The binder, an antibody Fv, covered a mostly helical face of nitrogen regulatory protein P-II 1 from Nitrosomonas, together with a neighbouring loop. All structures and outcomes described here were computer predictions, and none was measured experimentally.

Target sequence: MKEVRAIIRPLRLNQLRNALHSIPEFFSLVVCKGEGFSTAIGQQHQTVREELTDFTDKILVTALVNDEMVNIIVDIIVRECQTGLPHDGVVWVVPVETAYRIHDKGVL

Starting design: VH: QVQLVQSGAEVKKPGSSVKVSCKASGGSKKYLLHQISWVRQAPGQGLEWMGGIYFLVGMTNYAQKFQGRVTITADESTSTAYMELSSLRSEDTAVYYCARANTSGALAVWGQGTTVTVSS VL: DIQMTQSPSSVSTSVGDRVTITCRASQDIAKKLAWYQQKPGKAPKLLIYDADKLESGVPSRFSGSGSGTDFTLTISTLQPEDFATYYCQQHVLSVSTFGGGTKVDIK

Structure prediction before any mutation:
Amino acid sequence: MKEVRAIIRPLRLNQLRNALHSIPEFFSLVVCKGEGFSTAIGQQHQTVREELTDFTDKILVTALVNDEMVNIIVDIIVRECQTGLPHDGVVWVVPVETAYRIHDKGVL
Amino acid sequence: QVQLVQSGAEVKKPGSSVKVSCKASGGSKKYLLHQISWVRQAPGQGLEWMGGIYFLVGMTNYAQKFQGRVTITADESTSTAYMELSSLRSEDTAVYYCARANTSGALAVWGQGTTVTVSS
Amino acid sequence: DIQMTQSPSSVSTSVGDRVTITCRASQDIAKKLAWYQQKPGKAPKLLIYDADKLESGVPSRFSGSGSGTDFTLTISTLQPEDFATYYCQQHVLSVSTFGGGTKVDIK
Repeated sequence: MKEVRAIIRPLRLNQLRNALHSIPEFFSLVVCKGEGFSTAIGQQHQTVREELTDFTDKILVTALVNDEMVNIIVDIIVRECQTGLPHDGVVWVVPVETAYRIHDKGVL
Repeated sequence: QVQLVQSGAEVKKPGSSVKVSCKASGGSKKYLLHQISWVRQAPGQGLEWMGGIYFLVGMTNYAQKFQGRVTITADESTSTAYMELSSLRSEDTAVYYCARANTSGALAVWGQGTTVTVSS
Repeated sequence: DIQMTQSPSSVSTSVGDRVTITCRASQDIAKKLAWYQQKPGKAPKLLIYDADKLESGVPSRFSGSGSGTDFTLTISTLQPEDFATYYCQQHVLSVSTFGGGTKVDIK
């Protein structure tokens, strides 16, 4: 099992959800609304004054997936959430040691 | 174990199109989650990645060089991927391979190759 | 597209020699690099994936290293069956690219 996490633009959430709907072994997506900031190039390459911004709205998505699903899920996230502009977000994969189904304590 | 079997050799005239098939057989249906890629090799030349498709969703990725000339499709019911290359030129003469990615995305399983010859 | 620069383009060597082949990516690809062996008239064979992971059934004399932009394939003690052409490939998501190849020939 792996956990796929992504920080995406709020306006891309519906596109992402619709694209993931067709994946038969995909069973959950958790969405958290929050605020964050990032730099596309790093603040040292642009002036601090030009990069001084408040936190902006972000969407954190997480999904627990089988190893064989990781690449297709990451590819879908990138395709659906990409605009070509700075600050499109980031996706990363976290190894999961053990996962349990709460309903029956089954190991995932 | 997944095996990839490709269609036979083809001889084409310049300006025409070619459609090569790649049938996946054996193993579990989990191969639907892995990208099938198309890679060509002109005589005496290196490997050139053309594009790929995920069977499950029909999502395609293309190398910039081939964008607009190559179309990759899949038929889940037959477990077959297709690559169509249009507006053929003599420099498109090559062996065309299909290959399946492993869980990490590297091309672990290869078809036997399909020779396409473009000549007048 | 990420460009992959492979060197040398060819090497003349003898059985028992250590062979080192390098690959450079035009941008950071972390460890998302694979190495392939190809013999004339045959499909390529995966040797190494994720820069340093040996594919099942591949002899341990093959090893890979590197991260970021610079990668190396090493054949520690060349065997007669290792005369072939070797390709690197970035396998970062979306679009993939191959290096130009390195032909390993008998001296």

On this face, the target's acidic Asp67, Glu68 and Asp75, polar Asn71 and basic Arg79 lay among hydrophobic Met69, Ile72, Val74 and Ile76, with Ile23, Pro24 and Glu25 in the loop. Initially, heavy-chain CDR-H1 met Glu68 and Met69, CDR-H2 reached from Pro24 to Arg79, CDR-H3 met Asp67 and Asn71, and light-chain CDR-L3 touched Val74. Numbering ran sequentially along each chain, without an antibody scheme.

## Heavy-chain 33 and 103

Heavy-chain p.Leu33Tyr/p.Thr103Asp was predicted to be advantageous and became the working design. In CDR-H1, Tyr33 kept leucine's packing on target Glu68 and Met69, reached Ile72, and hydrogen-bonded to Glu25 and the Pro24 backbone. In CDR-H3, Asp103 preserved a backbone hydrogen bond to target Asn71 and added packing on Glu68, although its charge sat near acidic Asp67. Tyrosine's hydroxyl offered a plausible explanation, but neither swap was tested alone.

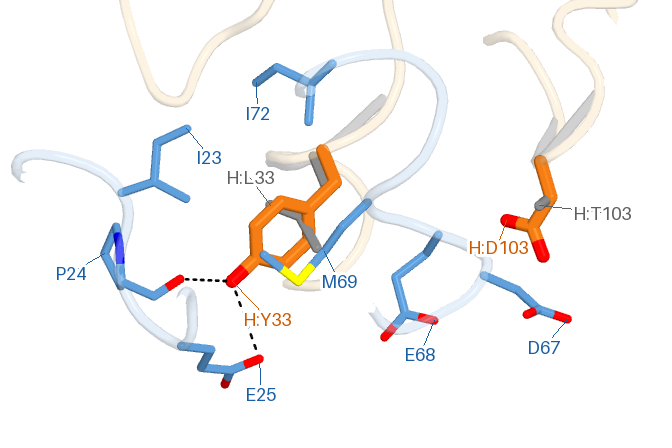
Heavy-chain p.Leu33Tyr/p.Thr103Asp near target Pro24, Glu25, Asp67 and Glu68, with old side chains gray, new ones orange and target residues blue. Each close-up shows one of several predicted models, with close polar atoms joined by dashes; some don't hold up in repeat predictions, and the text doesn't count them.

## Heavy-chain 57 and light-chain 93

Computed binding went down with heavy-chain p.Val57Met and light-chain p.Leu93Thr. Val57 had rested on target Ile72, whereas methionine only grazed Ala19, Ile23 and Ile76. The smaller, polar Thr93 gave up leucine's packing on target Val74 and Asp75. Both swaps apparently loosened hydrophobic contact.

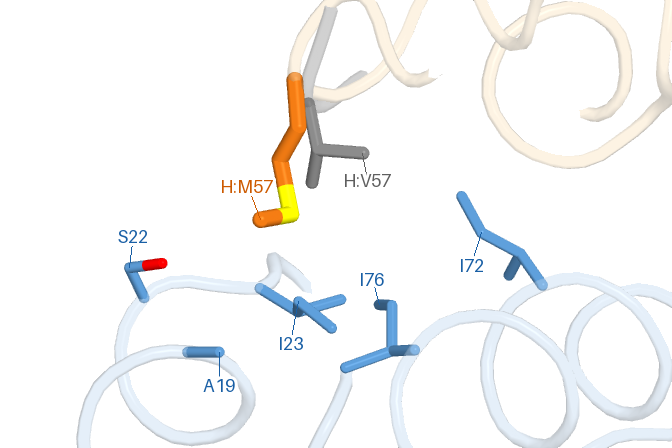
Heavy-chain p.Val57Met near target Ala19, Ile23, Ile72 and Ile76.

## Heavy-chain 34 and light-chain 94

Heavy-chain p.His34Tyr with light-chain p.Ser94Arg was expected to hurt. Both replaced glancing contacts with packing, Tyr34 on target Glu68 and Arg94 on Val78. However, heavy-chain Tyr33 lost the target's Pro24 backbone and Ile72, suggesting that the added bulk disturbed the existing fit.

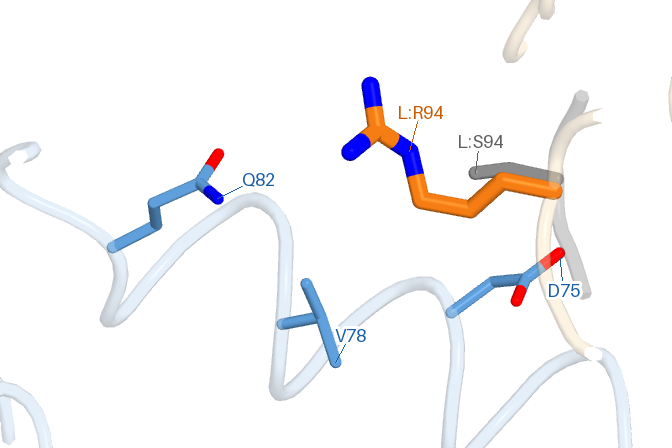
Light-chain p.Ser94Arg near target Asp75 and Val78.

## Heavy-chain 33 and 105

The modelled interface deteriorated with heavy-chain p.Tyr33Pro/p.Gly105Leu. Proline still touched target Glu68 and Met69 but had no hydroxyl to bond with the loop. Leu105 packed on target Asn71, which glycine had only brushed, apparently without compensating.

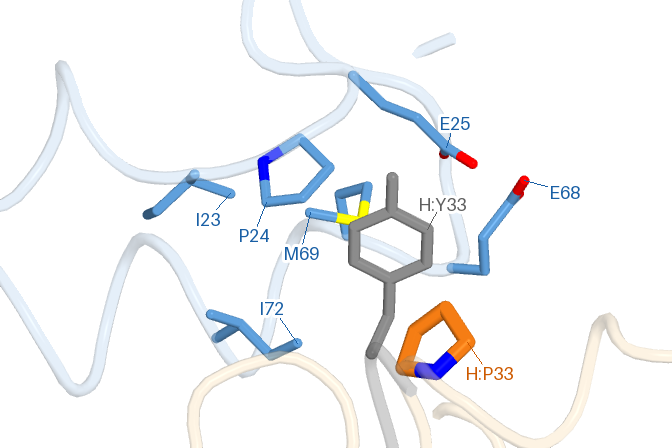
Heavy-chain p.Tyr33Pro near target Pro24, Glu25, Glu68 and Met69.

## Aromatics at heavy-chain 33 and 103

Predicted binding was weaker for heavy-chain p.Tyr33Trp/p.Asp103Tyr. Tryptophan lay against target Glu25, Glu68 and Met69 but formed neither of tyrosine's hydrogen bonds. Tyr103 kept the backbone bond to target Asn71 while losing the packing on Asp67 and Glu68. Larger rings seemed a poor substitute for these specific contacts.

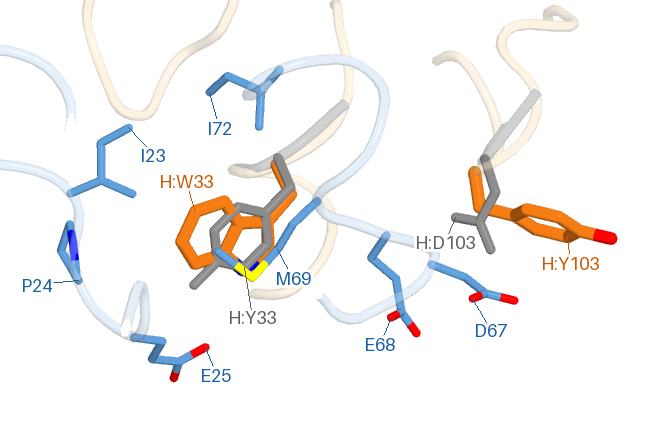
Heavy-chain p.Tyr33Trp/p.Asp103Tyr near target Glu25, Asp67 and Glu68.

## Heavy-chain 60 and 103

Heavy-chain p.Thr60Tyr/p.Asp103Gly was predicted to be damaging. Position 60, in CDR-H2, lost its backbone hydrogen bond to target Arg79. Glycine removed the like charge beside target Asp67, but also the side chain that had packed there and on Glu68.

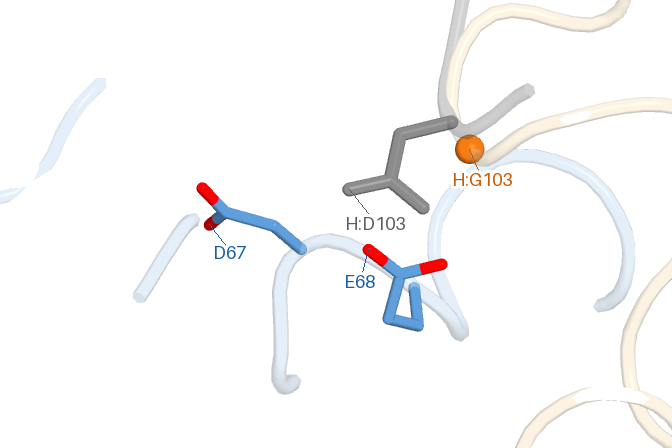
Heavy-chain p.Asp103Gly near target Asp67 and Glu68.

## Heavy-chain 34, 56, 59 and 103

Heavy-chain p.His34Leu/p.Leu56Ile/p.Met59Ile/p.Asp103Ser was predicted to be tolerated, with no clear change, and was not adopted. Leu34 settled against target Glu68, and Ser103 touched Asp67 without a like charge. Ile56 kept only target Pro24, and Ile59 kept Ile76 and Arg79 but left Asp75. Heavy-chain Asn61 replaced Tyr54 in hydrogen-bonding to that aspartate, so gains and losses may have cancelled.

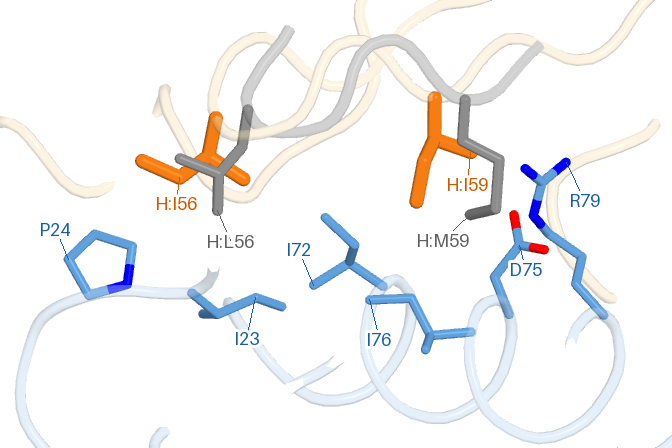
Heavy-chain p.Leu56Ile/p.Met59Ile near target Pro24, Asp75, Ile76 and Arg79.

## Heavy-chain 30 and 34

With heavy-chain p.Lys30Tyr/p.His34Lys, computed binding went down. Tyr30 packed on target Glu68 as lysine had, and Lys34 sat closer to it than histidine, without forming a salt bridge. These contacts did not explain the decline.

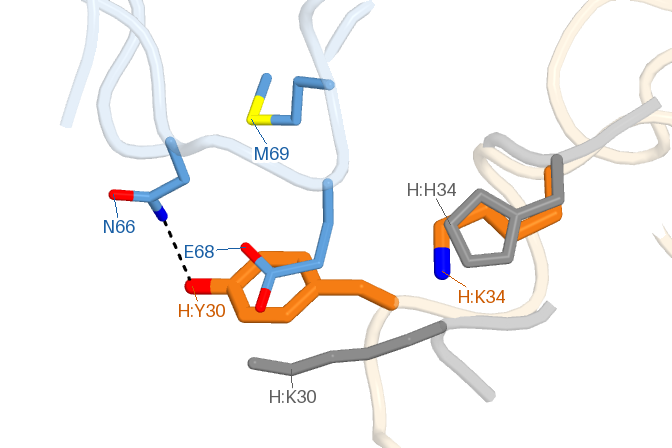
Heavy-chain p.Lys30Tyr/p.His34Lys near target Glu68.

## Heavy-chain 57, 59 and 60 and light-chain 93

The modelled interface deteriorated sharply with heavy-chain p.Val57Ile/p.Met59Asn/p.Thr60Gln and light-chain p.Leu93Ser. Ile57 additionally reached target Ile76, and Asn59 hydrogen-bonded to Arg79, but methionine's packing on Asp75 and Ile76 disappeared. Gln60 and Ser93 made no lasting contact, and heavy-chain Asn61 released target Arg79. The candidate probably suffered from these accumulated losses along the helix.

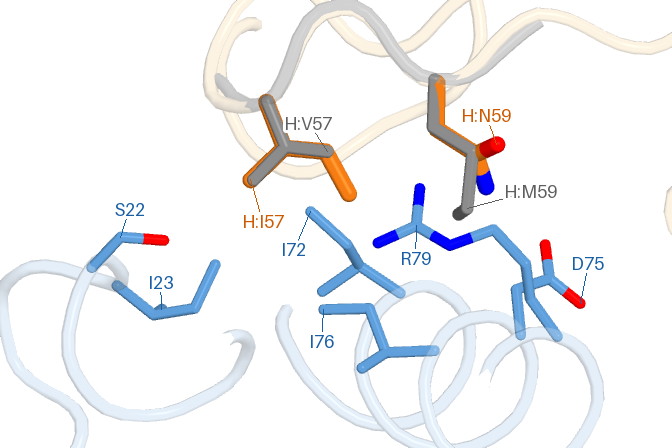
Heavy-chain p.Val57Ile/p.Met59Asn near target Ile72, Ile76 and Arg79.

## Heavy-chain 61 and light-chain 94

Heavy-chain p.Asn61His and light-chain p.Ser94Tyr together gave weaker predicted binding. Histidine exchanged asparagine's hydrogen bond to target Arg79 for one to Asp75, while Tyr94 added packing on Asp75 and Val78. The arginine bond may have mattered more than the extra coverage.

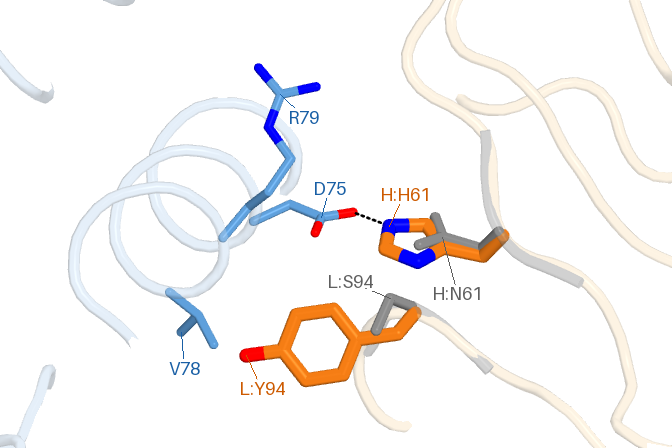
Heavy-chain p.Asn61His and light-chain p.Ser94Tyr near target Asp75, Val78 and Arg79.

## Heavy-chain 34 and 59

Heavy-chain p.His34Gly/p.Met59Leu was expected to hurt. Glycine abandoned target Glu68, and leucine, shorter than methionine, missed Ile76. Heavy-chain Tyr33 and Tyr54 also lost hydrogen bonds to target Pro24 and Asp75, respectively, suggesting effects beyond the swapped positions.

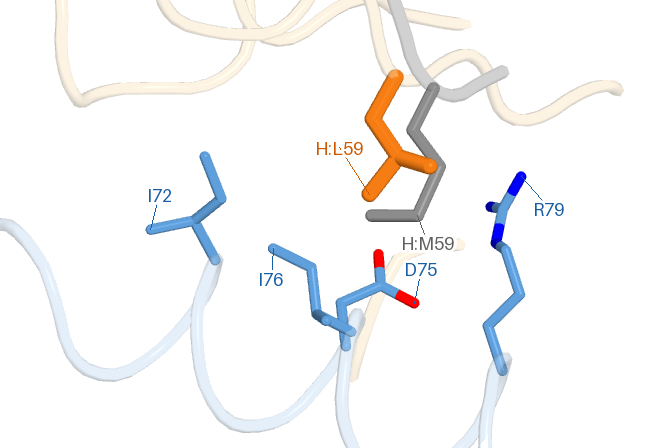
Heavy-chain p.Met59Leu near target Asp75, Ile76 and Arg79.

## Heavy-chain 54, 57, 60 and 102

Heavy-chain p.Tyr54Gly/p.Val57Thr/p.Thr60Gly/p.Asn102Leu was predicted to be severely damaging. The candidate could not be placed reliably on the target, so its contacts were unknown. Tyr54 had engaged target Ile72 and Asp75, Val57 had met Ile72, and Thr60 had bonded to Arg79; Asn102 had no stable partner. Removing the ring and adding flexible glycines plausibly undermined CDR-H2.

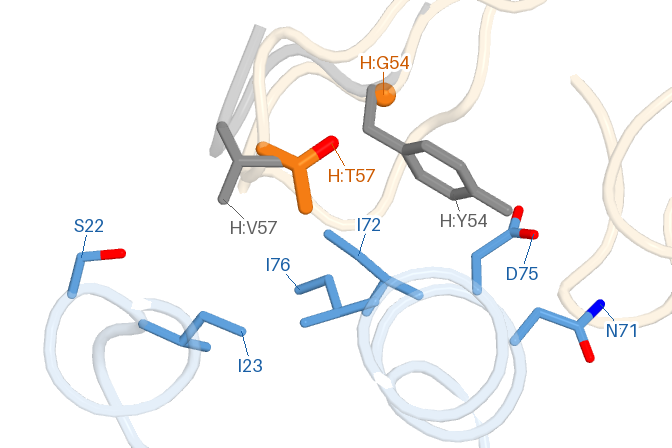
Heavy-chain p.Tyr54Gly/p.Val57Thr, laid onto the working design's pose, near target Ile72 and Asp75.

## Heavy-chain 33 and 56

Computed binding went down for heavy-chain p.Tyr33Arg/p.Leu56Gln. Arginine formed a salt bridge with target Glu25 but lost the Pro24 backbone bond and the packing on Glu68 and Ile72. Polar Gln56 retained target Pro24 but left Ile23 and Ile72. Charge pairing apparently could not offset these losses.

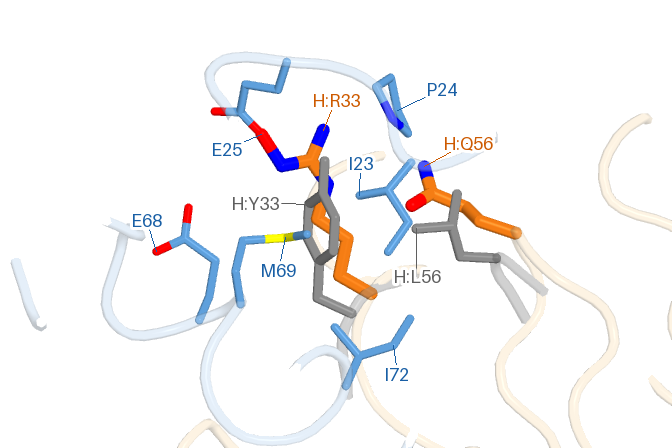
Heavy-chain p.Tyr33Arg/p.Leu56Gln near target Pro24, Glu25 and Ile72.

## Heavy-chain 56 and 59

The modelled interface deteriorated under heavy-chain p.Leu56Phe/p.Met59Asp. Phe56 kept only target Pro24. Asp59 gained a salt bridge with target Arg79, but left Ile76 and placed negative charge beside Asp75, which probably opposed it. Heavy-chain Tyr54 and Thr60 also lost their hydrogen bonds.

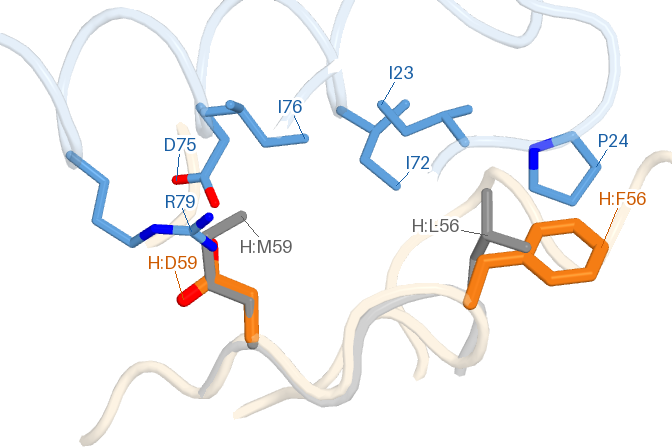
Heavy-chain p.Leu56Phe/p.Met59Asp near target Pro24, Asp75 and Arg79.

## Heavy-chain 34, 36, 55 and 56

Heavy-chain p.His34Leu/p.Ile36Leu/p.Phe55Met/p.Leu56Ile gave stronger predicted binding and became the working design. Leu34 packed on target Glu68, which histidine had only skimmed. Ile56 kept just target Pro24, while heavy-chain Tyr33 shifted its packing from Ile72 to Ile23. Positions 36 and 55 had no persistent target contact before or after, so any contribution was presumably indirect. Leu34 and Ile56 had also appeared in the tolerated candidate, and no single swap could be credited.

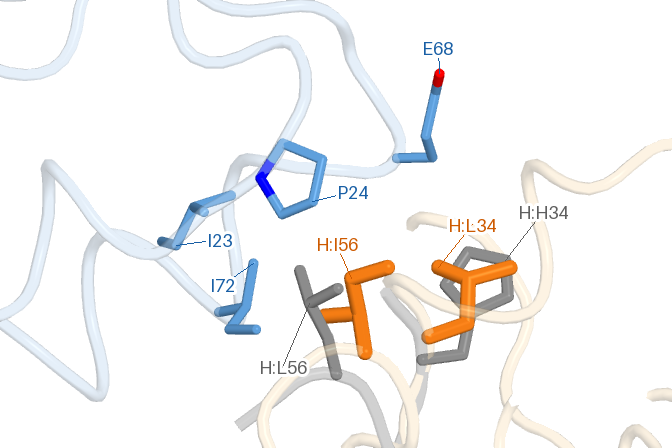
Heavy-chain p.His34Leu/p.Leu56Ile near target Ile23, Pro24, Glu68 and Ile72.

## Heavy-chain 33, 34, 56 and 103

Against this new working design, heavy-chain p.Tyr33Leu/p.Leu34Tyr/p.Ile56Leu/p.Asp103Asn was predicted to be damaging. Leu56 regained target Ile23 and Ile72, Tyr34 stayed on Glu68, and Asn103 kept aspartate's contacts without its charge. However, Leu33 lost the target loop entirely, and heavy-chain Ser104 lost its backbone bond to Asn71. These losses probably outweighed the gains.

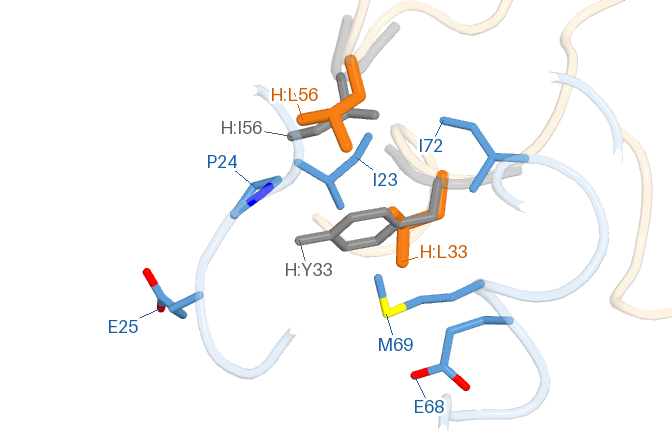
Heavy-chain p.Tyr33Leu/p.Ile56Leu near target Ile23, Pro24, Glu25 and Ile72.

## Heavy-chain 34 and 104

Predicted binding was weaker with heavy-chain p.Leu34Phe/p.Ser104Gln. Phenylalanine still packed on target Glu68, but Gln104 lacked serine's backbone bond to Asn71. Neighbouring Asp103 also lost its packing on target Asp67 and Glu68, suggesting that the larger residues displaced CDR-H3.

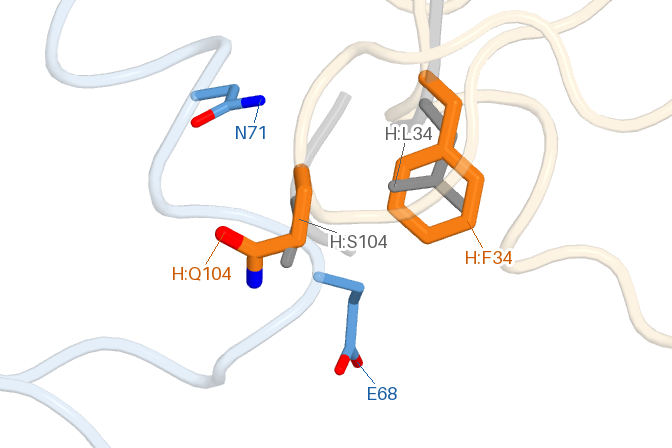
Heavy-chain p.Leu34Phe/p.Ser104Gln near target Glu68 and Asn71.

## Heavy-chain 33, 103 and 105 and light-chain 94

Heavy-chain p.Tyr33Leu/p.Asp103Asn/p.Gly105Asn with light-chain p.Ser94Gly was expected to hurt. Leu33 retained only target Glu68, and Gly94 lacked the hydrogen bond that serine now made to Asp75. Heavy-chain positions 103 and 104 lost their backbone bonds to target Asn71, which Asn105, like glycine, only grazed. New contacts from other binder residues to Asn71 apparently did not compensate.

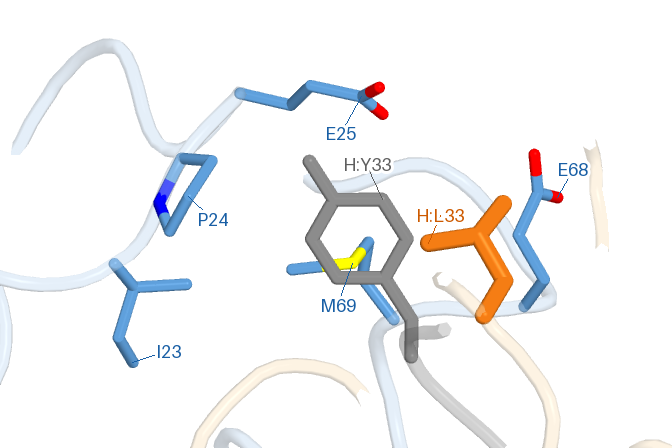
Heavy-chain p.Tyr33Leu near target Pro24, Glu25 and Glu68.

## What the predictions favored

The best design carried heavy-chain p.Leu33Tyr/p.His34Leu/p.Ile36Leu/p.Phe55Met/p.Leu56Ile/p.Thr103Asp. Its interface was modelled confidently, and its predicted binding was far stronger than that of the starting design.

Final design: VH: QVQLVQSGAEVKKPGSSVKVSCKASGGSKKYLYLQLSWVRQAPGQGLEWMGGIYMIVGMTNYAQKFQGRVTITADESTSTAYMELSSLRSEDTAVYYCARANDSGALAVWGQGTTVTVSS VL: DIQMTQSPSSVSTSVGDRVTITCRASQDIAKKLAWYQQKPGKAPKLLIYDADKLESGVPSRFSGSGSGTDFTLTISTLQPEDFATYYCQQHVLSVSTFGGGTKVDIK

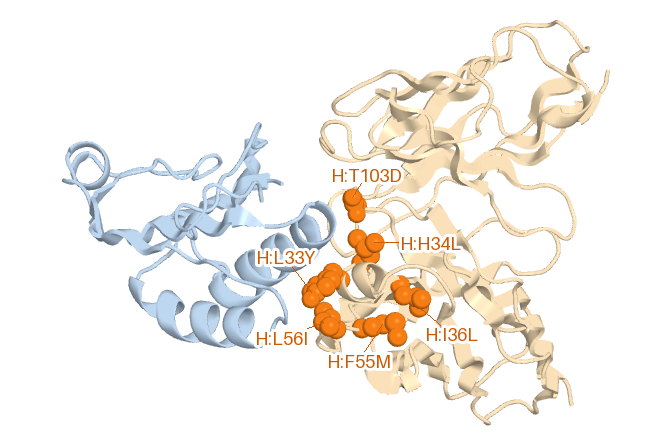
The final complex, with the target pale blue, the binder pale orange and side chains that differ from the start as orange spheres.

Although swaps always came in groups, the predictions consistently favored tyrosine at heavy-chain 33, where it packed on target Glu68 and Met69 while hydrogen-bonding to Glu25 and the Pro24 backbone. Beside it, leucine suited position 34, with Lys30 also against target Glu68. In CDR-H2, they favored Tyr54 over target Ile72 and Asp75, aliphatic residues at 56 and 57 beside Pro24 and Ile23, and a long, hydrophobic Met59 spanning Asp75, Ile76 and Arg79. Heavy-chain Thr60 and Asn61 supplied hydrogen bonds to that arginine.

In CDR-H3, the predictions favored small polar residues at 103 and 104, with their backbones bonded to target Asn71; aspartate was accepted at 103 despite its acidic neighbours. Light-chain Leu93 covered target Val74, and Ser94 bonded to Asp75. The changes to avoid, on this evidence, were replacing heavy-chain Tyr33, putting aromatics at heavy-chain 34 or bulk at light-chain 94, introducing glycines into CDR-H2, and trading hydrophobic packing for an isolated salt bridge or a short polar side chain.